A phenylalanine in a loop, right after a glycine and a proline, is the landmark of this site on a chemotaxis protein from Halobacteria. Around it, strands present a largely hydrophobic surface edged with charged side chains. The binder is a helical minibinder of 93 residues.

Target sequence: MVQTQSNYETANPVTSATGEVGGHGKVYRHTQILSWDYNLDDYKNVNQTLDYKLMGPFATFQGITEKKVEKSATSFTATLAAEYAAEIAGFERGGEARIVSRGDEEGTHEVLTKKAPTS

Starting binder: SEPRRRLLAAVEAVEPVARRKARPPRSPEEEEEQLGDLKFINVQLADINDKLFGPDGEHDPEVDELIRRAEAAESFEELLRIVRELLAVLRRQ

The predicted pose of the binder on its target:
């Protein structure tokens, strides 16, 4: 057995999508914190965490709408979606933010989807 | 009027936020957050006024001018002053 299977490295990409109003009025930041171990042969210990920040005084986190990891032999796809809104006296802006990433046994990270609607 | 009452409610919700944020930022990060908060409120107040009265609605020119000034405000001190003028105008019944 070649030793590369026992010597894992760790990938830790962080991907963010920001919901904004008028290009400057940030409402939220939706962040996928992703990690996995890899050794050019396989991967393990895929972990996905949401780290959101509410950036406006009226912003709210409405909840995770999708959080999943779909694994194949040499790669995985990690999906992280959540709903955010900002509201002043019944007037609401917001929507679903979504990040989809691919990771693989070589430690490669690819962002497949990054969306952050504000209204 | 109902549109006027709804606009008043929105401006009343903004005033305490503007009061709390009308202070010097303590870091570059806080300064960026204050600017973002300010721009969100600027855009949202203008959007609310447009939604309530529209292009053909019963606009009050004094209210429209104050909303325009609020949209252009460059600090929470400036916004707070404008918001308080808005409250005074909207509460005249």
């Amino acid at each position: 057995m070649v030793q590369t299977q026992s010597n894992y490295e760790t990938a830790n990409p962080v991907t963010s999508a920001t919901g904004e109003v008028g290009g400057h009025g940030k409402v939220y930041r939706h962040t996928q914190i992703l990690s996995w171990d890899y050794n050019l042969d396989d991967y393990k210990n895929v972990n996905q965490t949401l780290d959101y920040k509410l950036m406006g005084p009226f912003a709210t986190f409405q909840g995770i709408t999708e959080k999943k990891v779909e694994k194949s032999a040499t790669s995985f796809t990690a999906t992280l979606a959540a709903e955010y809104a900002a509201e002043i006296a019944g007037f609401e802006r917001g929507g679903e933010a979504r990040i989809v990433s691919r990771g693989d046994e070589e430690g490669t990270h690819e962002v497949l989807t990054k969306k952050a609607p504000t209204s | 009027s109902e549109p006027r009452r709804r606009l008043l409610a929105a401006v009343e919700a903004v005033e305490p936020v503007a009061r709390r944020k009308a202070r010097p930022p303590r870091s570059p990060e806080e300064e960026e957050e204050q600017l973002g908060d300010l721009k969100f409120i600027n855009v949202q107040l203008a959007d609310i006024n447009d939604k309530l009265f529209g292009p053909d609605g019963e606009h009050d020119p004094e209210v429209d001018e104050l909303i325009r000034r609020a949209e252009a405000a460059e600090s929470f001190e400036e916004l707070l002053r404008i918001v308080r003028e808005l409250l005074a105008v909207l509460r005249r019944q």

Nothing here is measured: every structure and outcome comes from a computational prediction.

That phenylalanine is the target's F58. The binder's helix 2 lays F40 and I41 against it, then continues through Q44, I48 and L52 toward the target's I88 and F91. Helix 1 adds contacts from R6, V14, V17 and K21. Every mutation is in the binder, and each candidate is compared with the baseline, the best design so far.

## Candidate 1: F40Y

F40Y leaves predicted binding to the target unchanged, or nearly so. F40 lies among the target's V21, G25, V27, F58, A86 and I88. Tyrosine, the same ring with a hydroxyl added, keeps most of these neighbors but loses G25 and I88. The shared ring probably does most of the work. The baseline keeps F40.

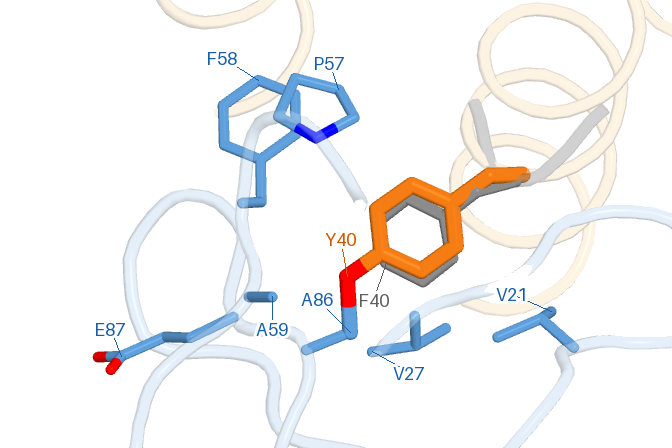
F40Y near the target's V21, V27, F58 and A86, with the old side chain gray, the new one orange and target residues blue. Each close-up shows one of several predicted models, with close polar atoms joined by dashes; some don't hold up in repeat predictions, and the text doesn't count them.

## Candidate 2: A10L

Grafting A10L onto the baseline loosens its predicted grip. A10, on helix 1, only grazes the target's I88 and A89. With leucine the complex cannot be placed reliably, so there are no new contacts to interpret. The gap may be too narrow for a larger side chain.

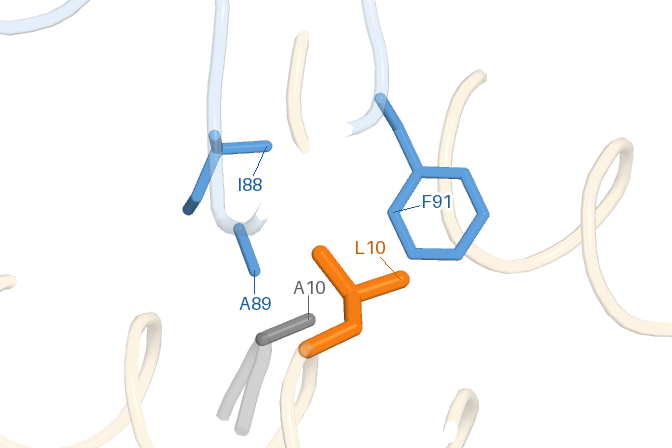
A10L beside the target's I88, A89 and F91.

## Candidate 3: L52M

In simulations of the complex, the L52M variant is predicted to bind less favorably than the baseline. Both side chains rest against the target's F91, so the contacts do not explain the loss. Perhaps flexible methionine pays more to settle against the ring than branched leucine does.

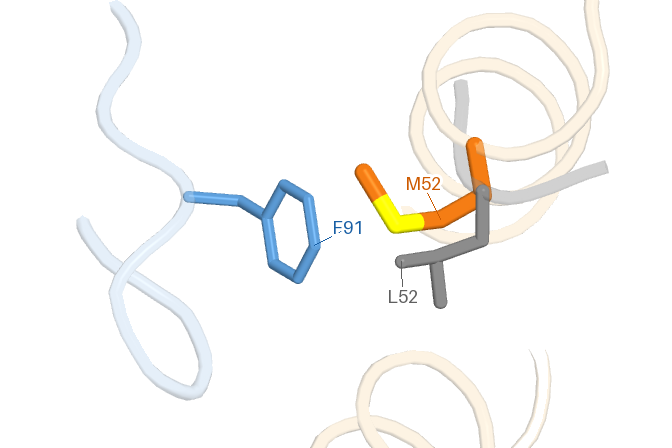
L52M next to the target's F91.

## Candidate 4: I48Y

I48Y greatly weakens predicted binding. I48 nestles against the target's I88 and F91, an aliphatic side chain meeting two nonpolar partners. The tyrosine variant yields no trustworthy arrangement of the complex. A long, flat ring plausibly cannot fit the space that isoleucine fills.

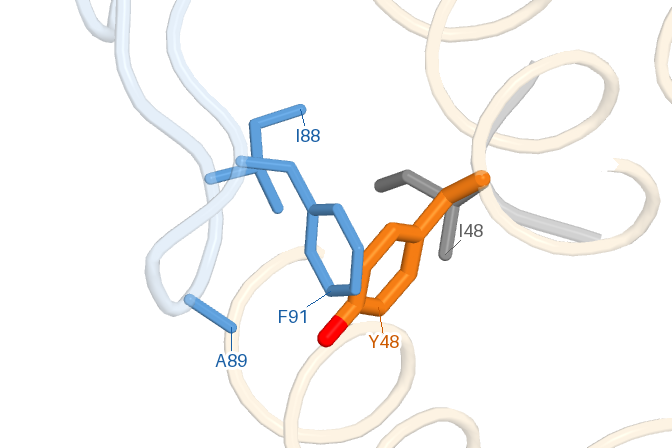
I48Y laid onto the earlier design's pose, with the target's I88, A89 and F91.

## Candidate 5: I48N

Putting I48N into the baseline sharply loosens its modelled grip. Again, the contacts with the target's I88 and F91 give way to an uncertain complex. Asparagine is small, so bulk cannot be the whole story here. Its polar amide is probably a poor match for these greasy neighbors.

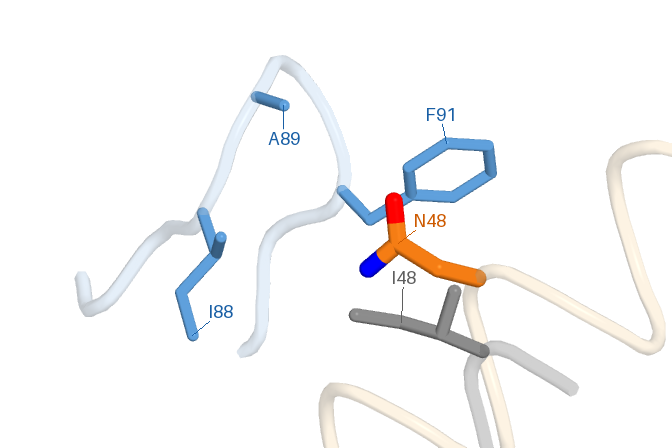
I48N with the target's I88, A89 and F91.

## Candidate 6: F40W

The F40W variant is computed to bind about as favorably as the baseline. Tryptophan keeps the target's V21, V27, F58, A86 and I88 but loses G25, and the binder's Q44 loses its hydrogen bond to the backbone of target F91. The site seems to accept a larger ring without rewarding it, and F40 stays.

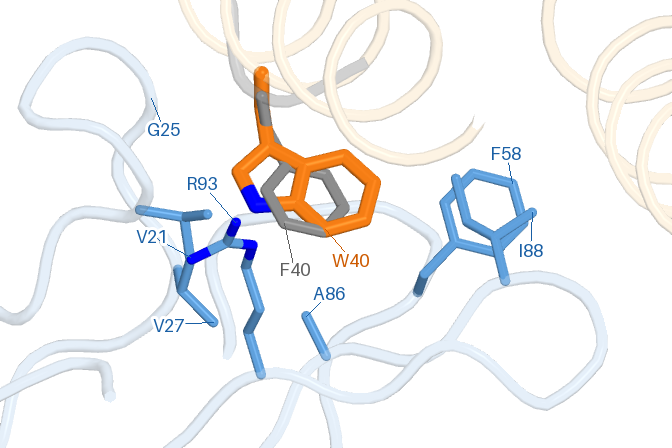
F40W among the target's V21, V27, F58, A86 and I88.

## Candidate 7: K39G

K39G strengthens predicted binding. K39, on helix 2, leans on the target's H24, whereas glycine just brushes V21, H24 and G25. The gain appears nearby, where the binder's G36 forms a backbone-to-backbone hydrogen bond with target K26. Glycine usually costs a helix some stability, but removing the long lysine may let the two main chains approach each other. K39G joins the baseline.

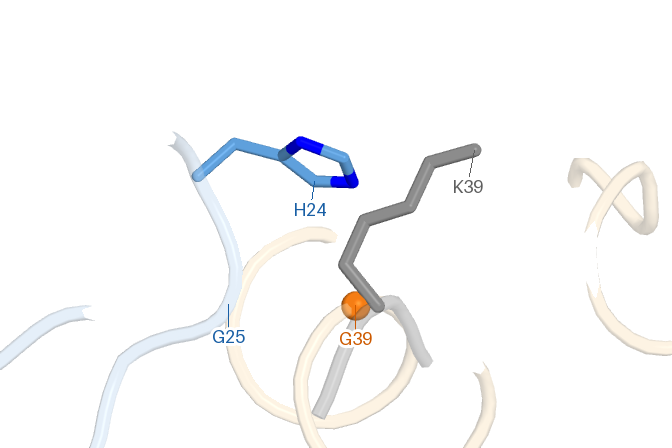
K39G beside the target's H24 and G25.

## Candidate 8: F40Y

Grafting F40Y onto the new baseline loosens its predicted grip. Tyrosine again loses the target's I88 while keeping V21, V27, F58 and A86. The binder's E32 gains a salt bridge to target K26, but the backbone bond between G36 and K26 disappears, as does a hydrogen bond from binder D37 to the backbone of target G56. A mutation that was neutral earlier may cost more now because there are new bonds to disturb.

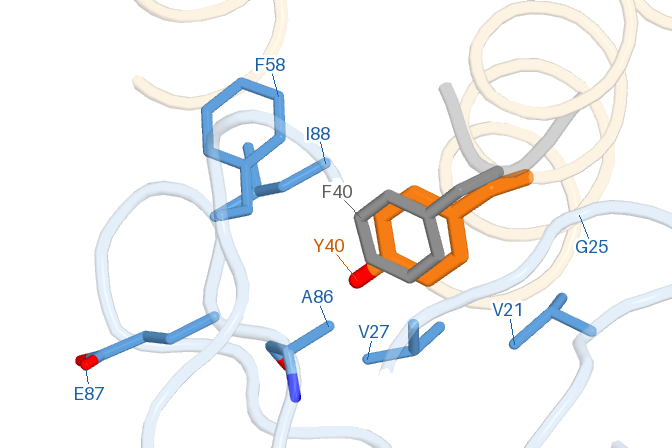
F40Y with the target's V21, V27, F58, A86 and I88.

## Candidate 9: V43A

In the modelled complex, the V43A variant is expected to bind less favorably than the baseline. Valine, on helix 2, touches the target's V21, and so does alanine. The partner is the same, but a lone methyl group presumably buries less of its hydrophobic surface.

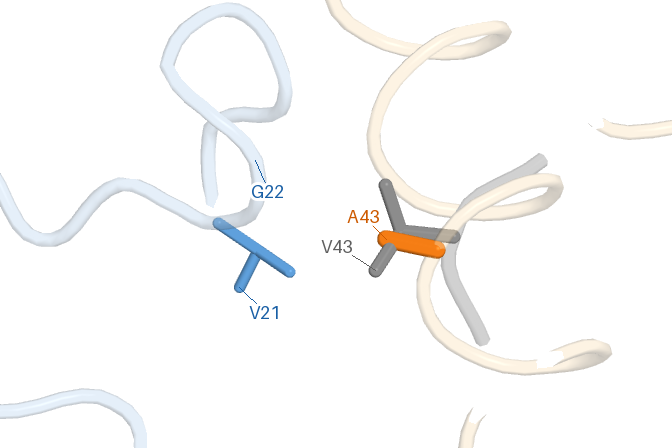
V43A near the target's V21 and G22.

## Candidate 10: I41L

I41L is predicted to weaken binding severely. I41 sits against the target's F58. Leucine keeps that contact and adds P57, while the binder's K21 loses its own contact with P57. This exchange hardly accounts for so large a drop. Since the two side chains are isomers, the position of the branch probably matters.

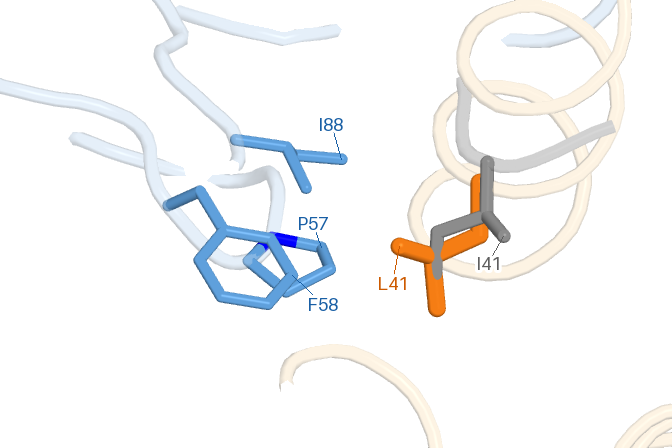
I41L with the target's P57, F58 and I88.

## Candidate 11: A10N

Adding A10N to the baseline greatly loosens its computed grip. Alanine's light touch on the target's I88 and A89 is replaced by a complex too uncertain to read. Asparagine is both larger and more polar, and its amide would likely give up water for little in return.

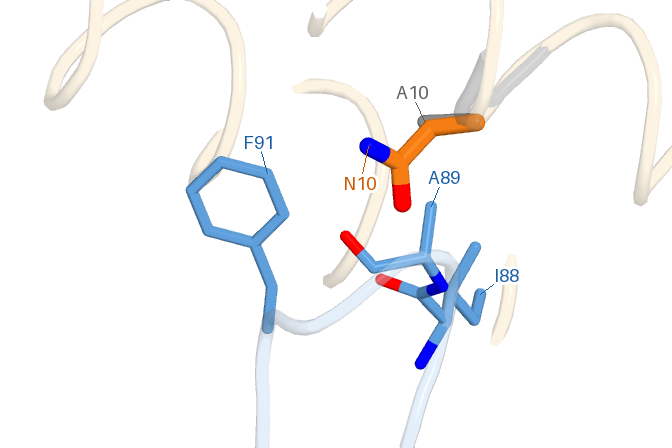
A10N laid onto the earlier design's pose, beside the target's I88, A89 and F91.

## Candidate 12: A10V

The A10V variant is computed to bind less favorably than the baseline. Where alanine scarcely reaches the target, valine presses on I88 and F91, but the binder's Q44 loses its hydrogen bond to the F91 backbone. Even modest bulk may wedge the partners out of position, so added hydrophobic contact need not help.

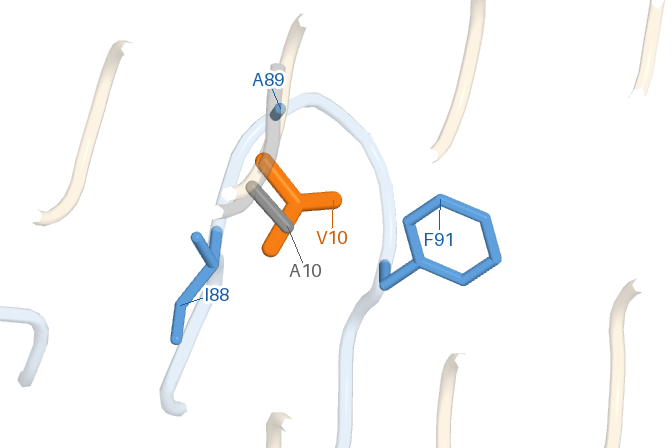
A10V with the target's I88, A89 and F91.

## Candidate 13: I48V

I48V weakens predicted binding by a wide margin. Valine is only one carbon short of the isoleucine that meets the target's I88 and F91, yet no dependable binding geometry emerges. Together with tyrosine and asparagine, this suggests that the position needs a close match in both shape and hydrophobicity.

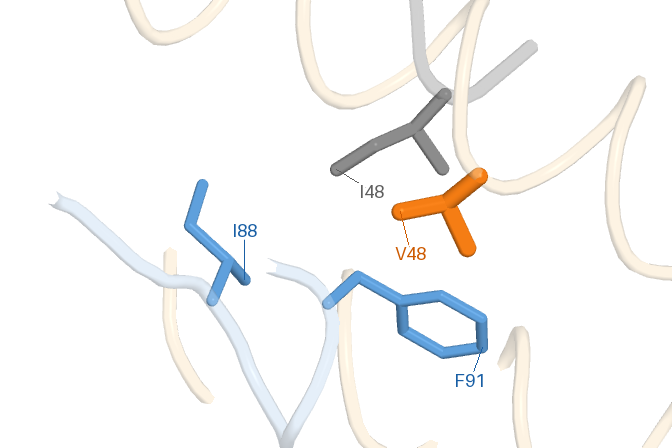
I48V near the target's I88 and F91.

## Candidate 14: R81A

Grafting R81A onto the baseline leaves its predicted grip essentially unchanged. Position 81 is on helix 4, where neither arginine nor alanine makes lasting contact with the target. The binder's I41 picks up target P57, with no evident benefit. The mutation is not carried forward.

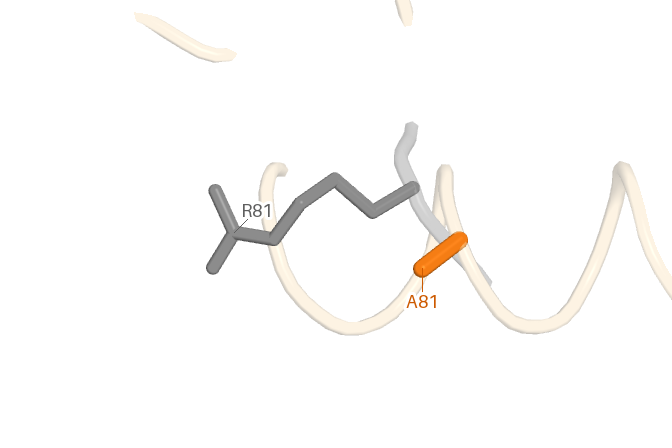
R81A, with no target residue close enough to be drawn.

## Candidate 15: Q44F

The Q44F variant is modelled to bind less favorably than the baseline. Q44 lies against the target's I88 and hydrogen-bonds to both R93 and the backbone of F91. Phenylalanine spreads across A86, E87, I88, F91, E92 and R93 but can make neither bond, and the binder's F40 loses I88. Broader packing apparently does not repay the loss of well-placed polar bonds.

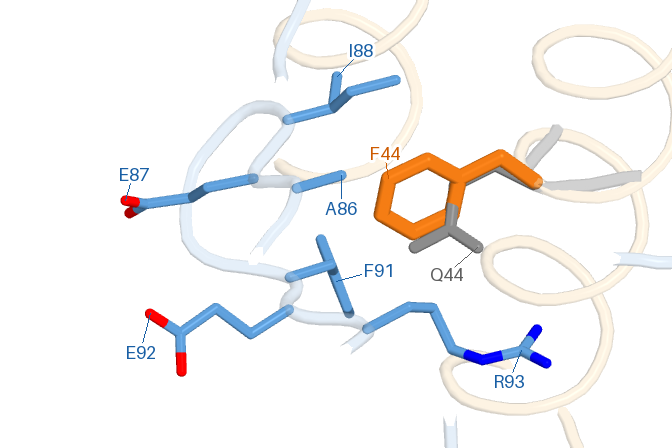
Q44F among the target's A86, E87, I88, F91, E92 and R93.

## Candidate 16: A10E

A10E drastically weakens predicted binding. The slight contact with the target's I88 and A89 gives way to a complex that cannot be modelled with confidence. Glutamate would bring a charge into a tight, nonpolar spot. Every larger replacement here has fared worse than alanine, and the polar ones worst.

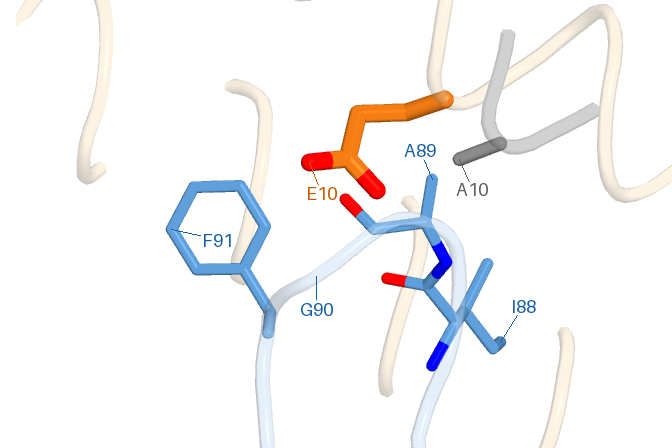
A10E beside the target's I88, A89, G90 and F91.

## Candidate 17: D37T

Grafting D37T onto the baseline greatly improves its predicted grip. D37, on helix 2, hydrogen-bonds to the backbone of target G56. Threonine gives up that bond and merely skims K26, M55, G56 and P57. Elsewhere, the binder's E32 forms salt bridges with target K26 and R29, and F40 reaches R93, although K21 loses P57. Removing a charge beside the largely nonpolar loop may let the helix settle into a better position. D37T joins K39G in the baseline.

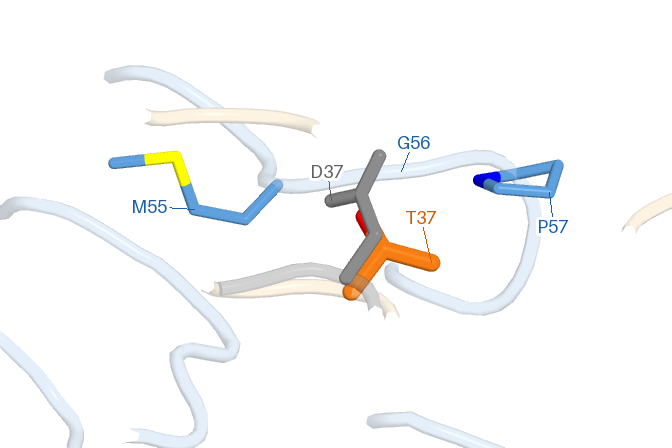
D37T near the target's M55, G56 and P57.

## Candidate 18: F40Y

In simulations, the F40Y variant is predicted to bind far less favorably than this baseline. Tyrosine keeps the target's V21, V27, F58, A86 and I88 and hydrogen-bonds to the backbone of A86 and E87, while binder T37 gains contact with F58. However, the ring loses R93, and the backbone bond between binder G36 and target K26 breaks. Tyrosine costs that bond in both baselines that have it, which suggests that accommodating the hydroxyl shifts the helix. F40 stays.

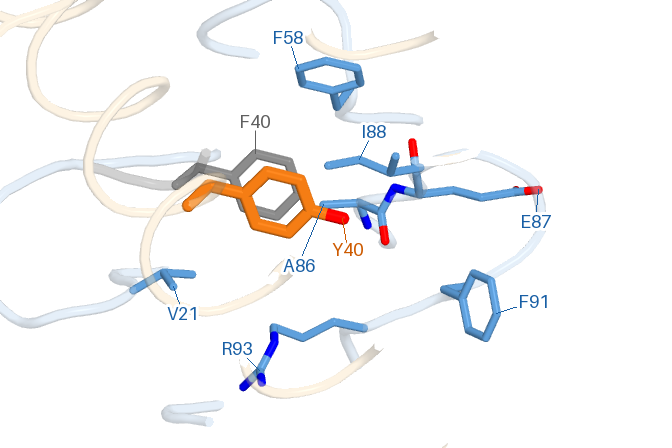
F40Y with the target's V21, F58, A86, E87, I88 and R93.

## What the target wants

The best design overall carries D37T+K39G. Its modelled interface is confident, and it is predicted to bind far better than the starting binder.

Final binder: SEPRRRLLAAVEAVEPVARRKARPPRSPEEEEEQLGTLGFINVQLADINDKLFGPDGEHDPEVDELIRRAEAAESFEELLRIVRELLAVLRRQ

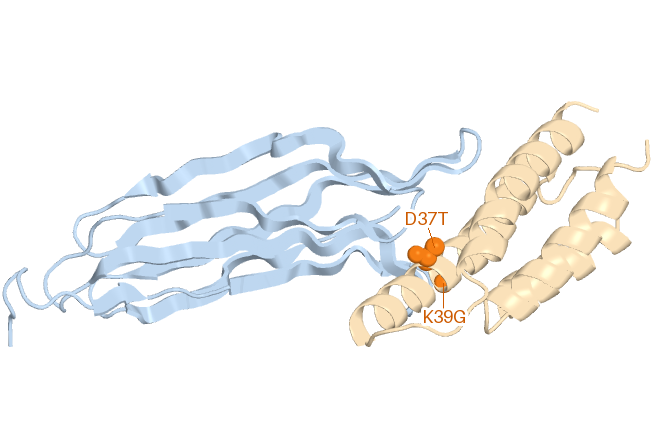
The whole final complex, with the target pale blue, the binder pale orange and the side chains that differ from the start as orange spheres.

The predictions favor a closely fitted hydrophobic face on helix 2. They place phenylalanine at binder position 40, among the target's V21, V27, F58, A86 and I88, with isoleucine at 41 against F58 and valine at 43 against V21. Further along, they favor isoleucine at 48 against I88 and F91, and leucine at 52 against F91. Glutamine at 44 supplies hydrogen bonds to R93 and the F91 backbone. On helix 1, R6, V14 and V17 also touch the target, but their preferences are untested.

Elsewhere the predictions favor restraint: alanine at 10, uncharged threonine at 37 and glycine at 39. With these in place, the binder's G36 bonds to the backbone of target K26, and E32 pairs with K26 and R29.

They disfavor added bulk or polarity at 10, an aromatic ring in place of Q44, and tyrosine at 40 once the G36 bond exists. Even conservative swaps at 41, 43, 48 and 52 lower predicted binding, most heavily at 41 and 48.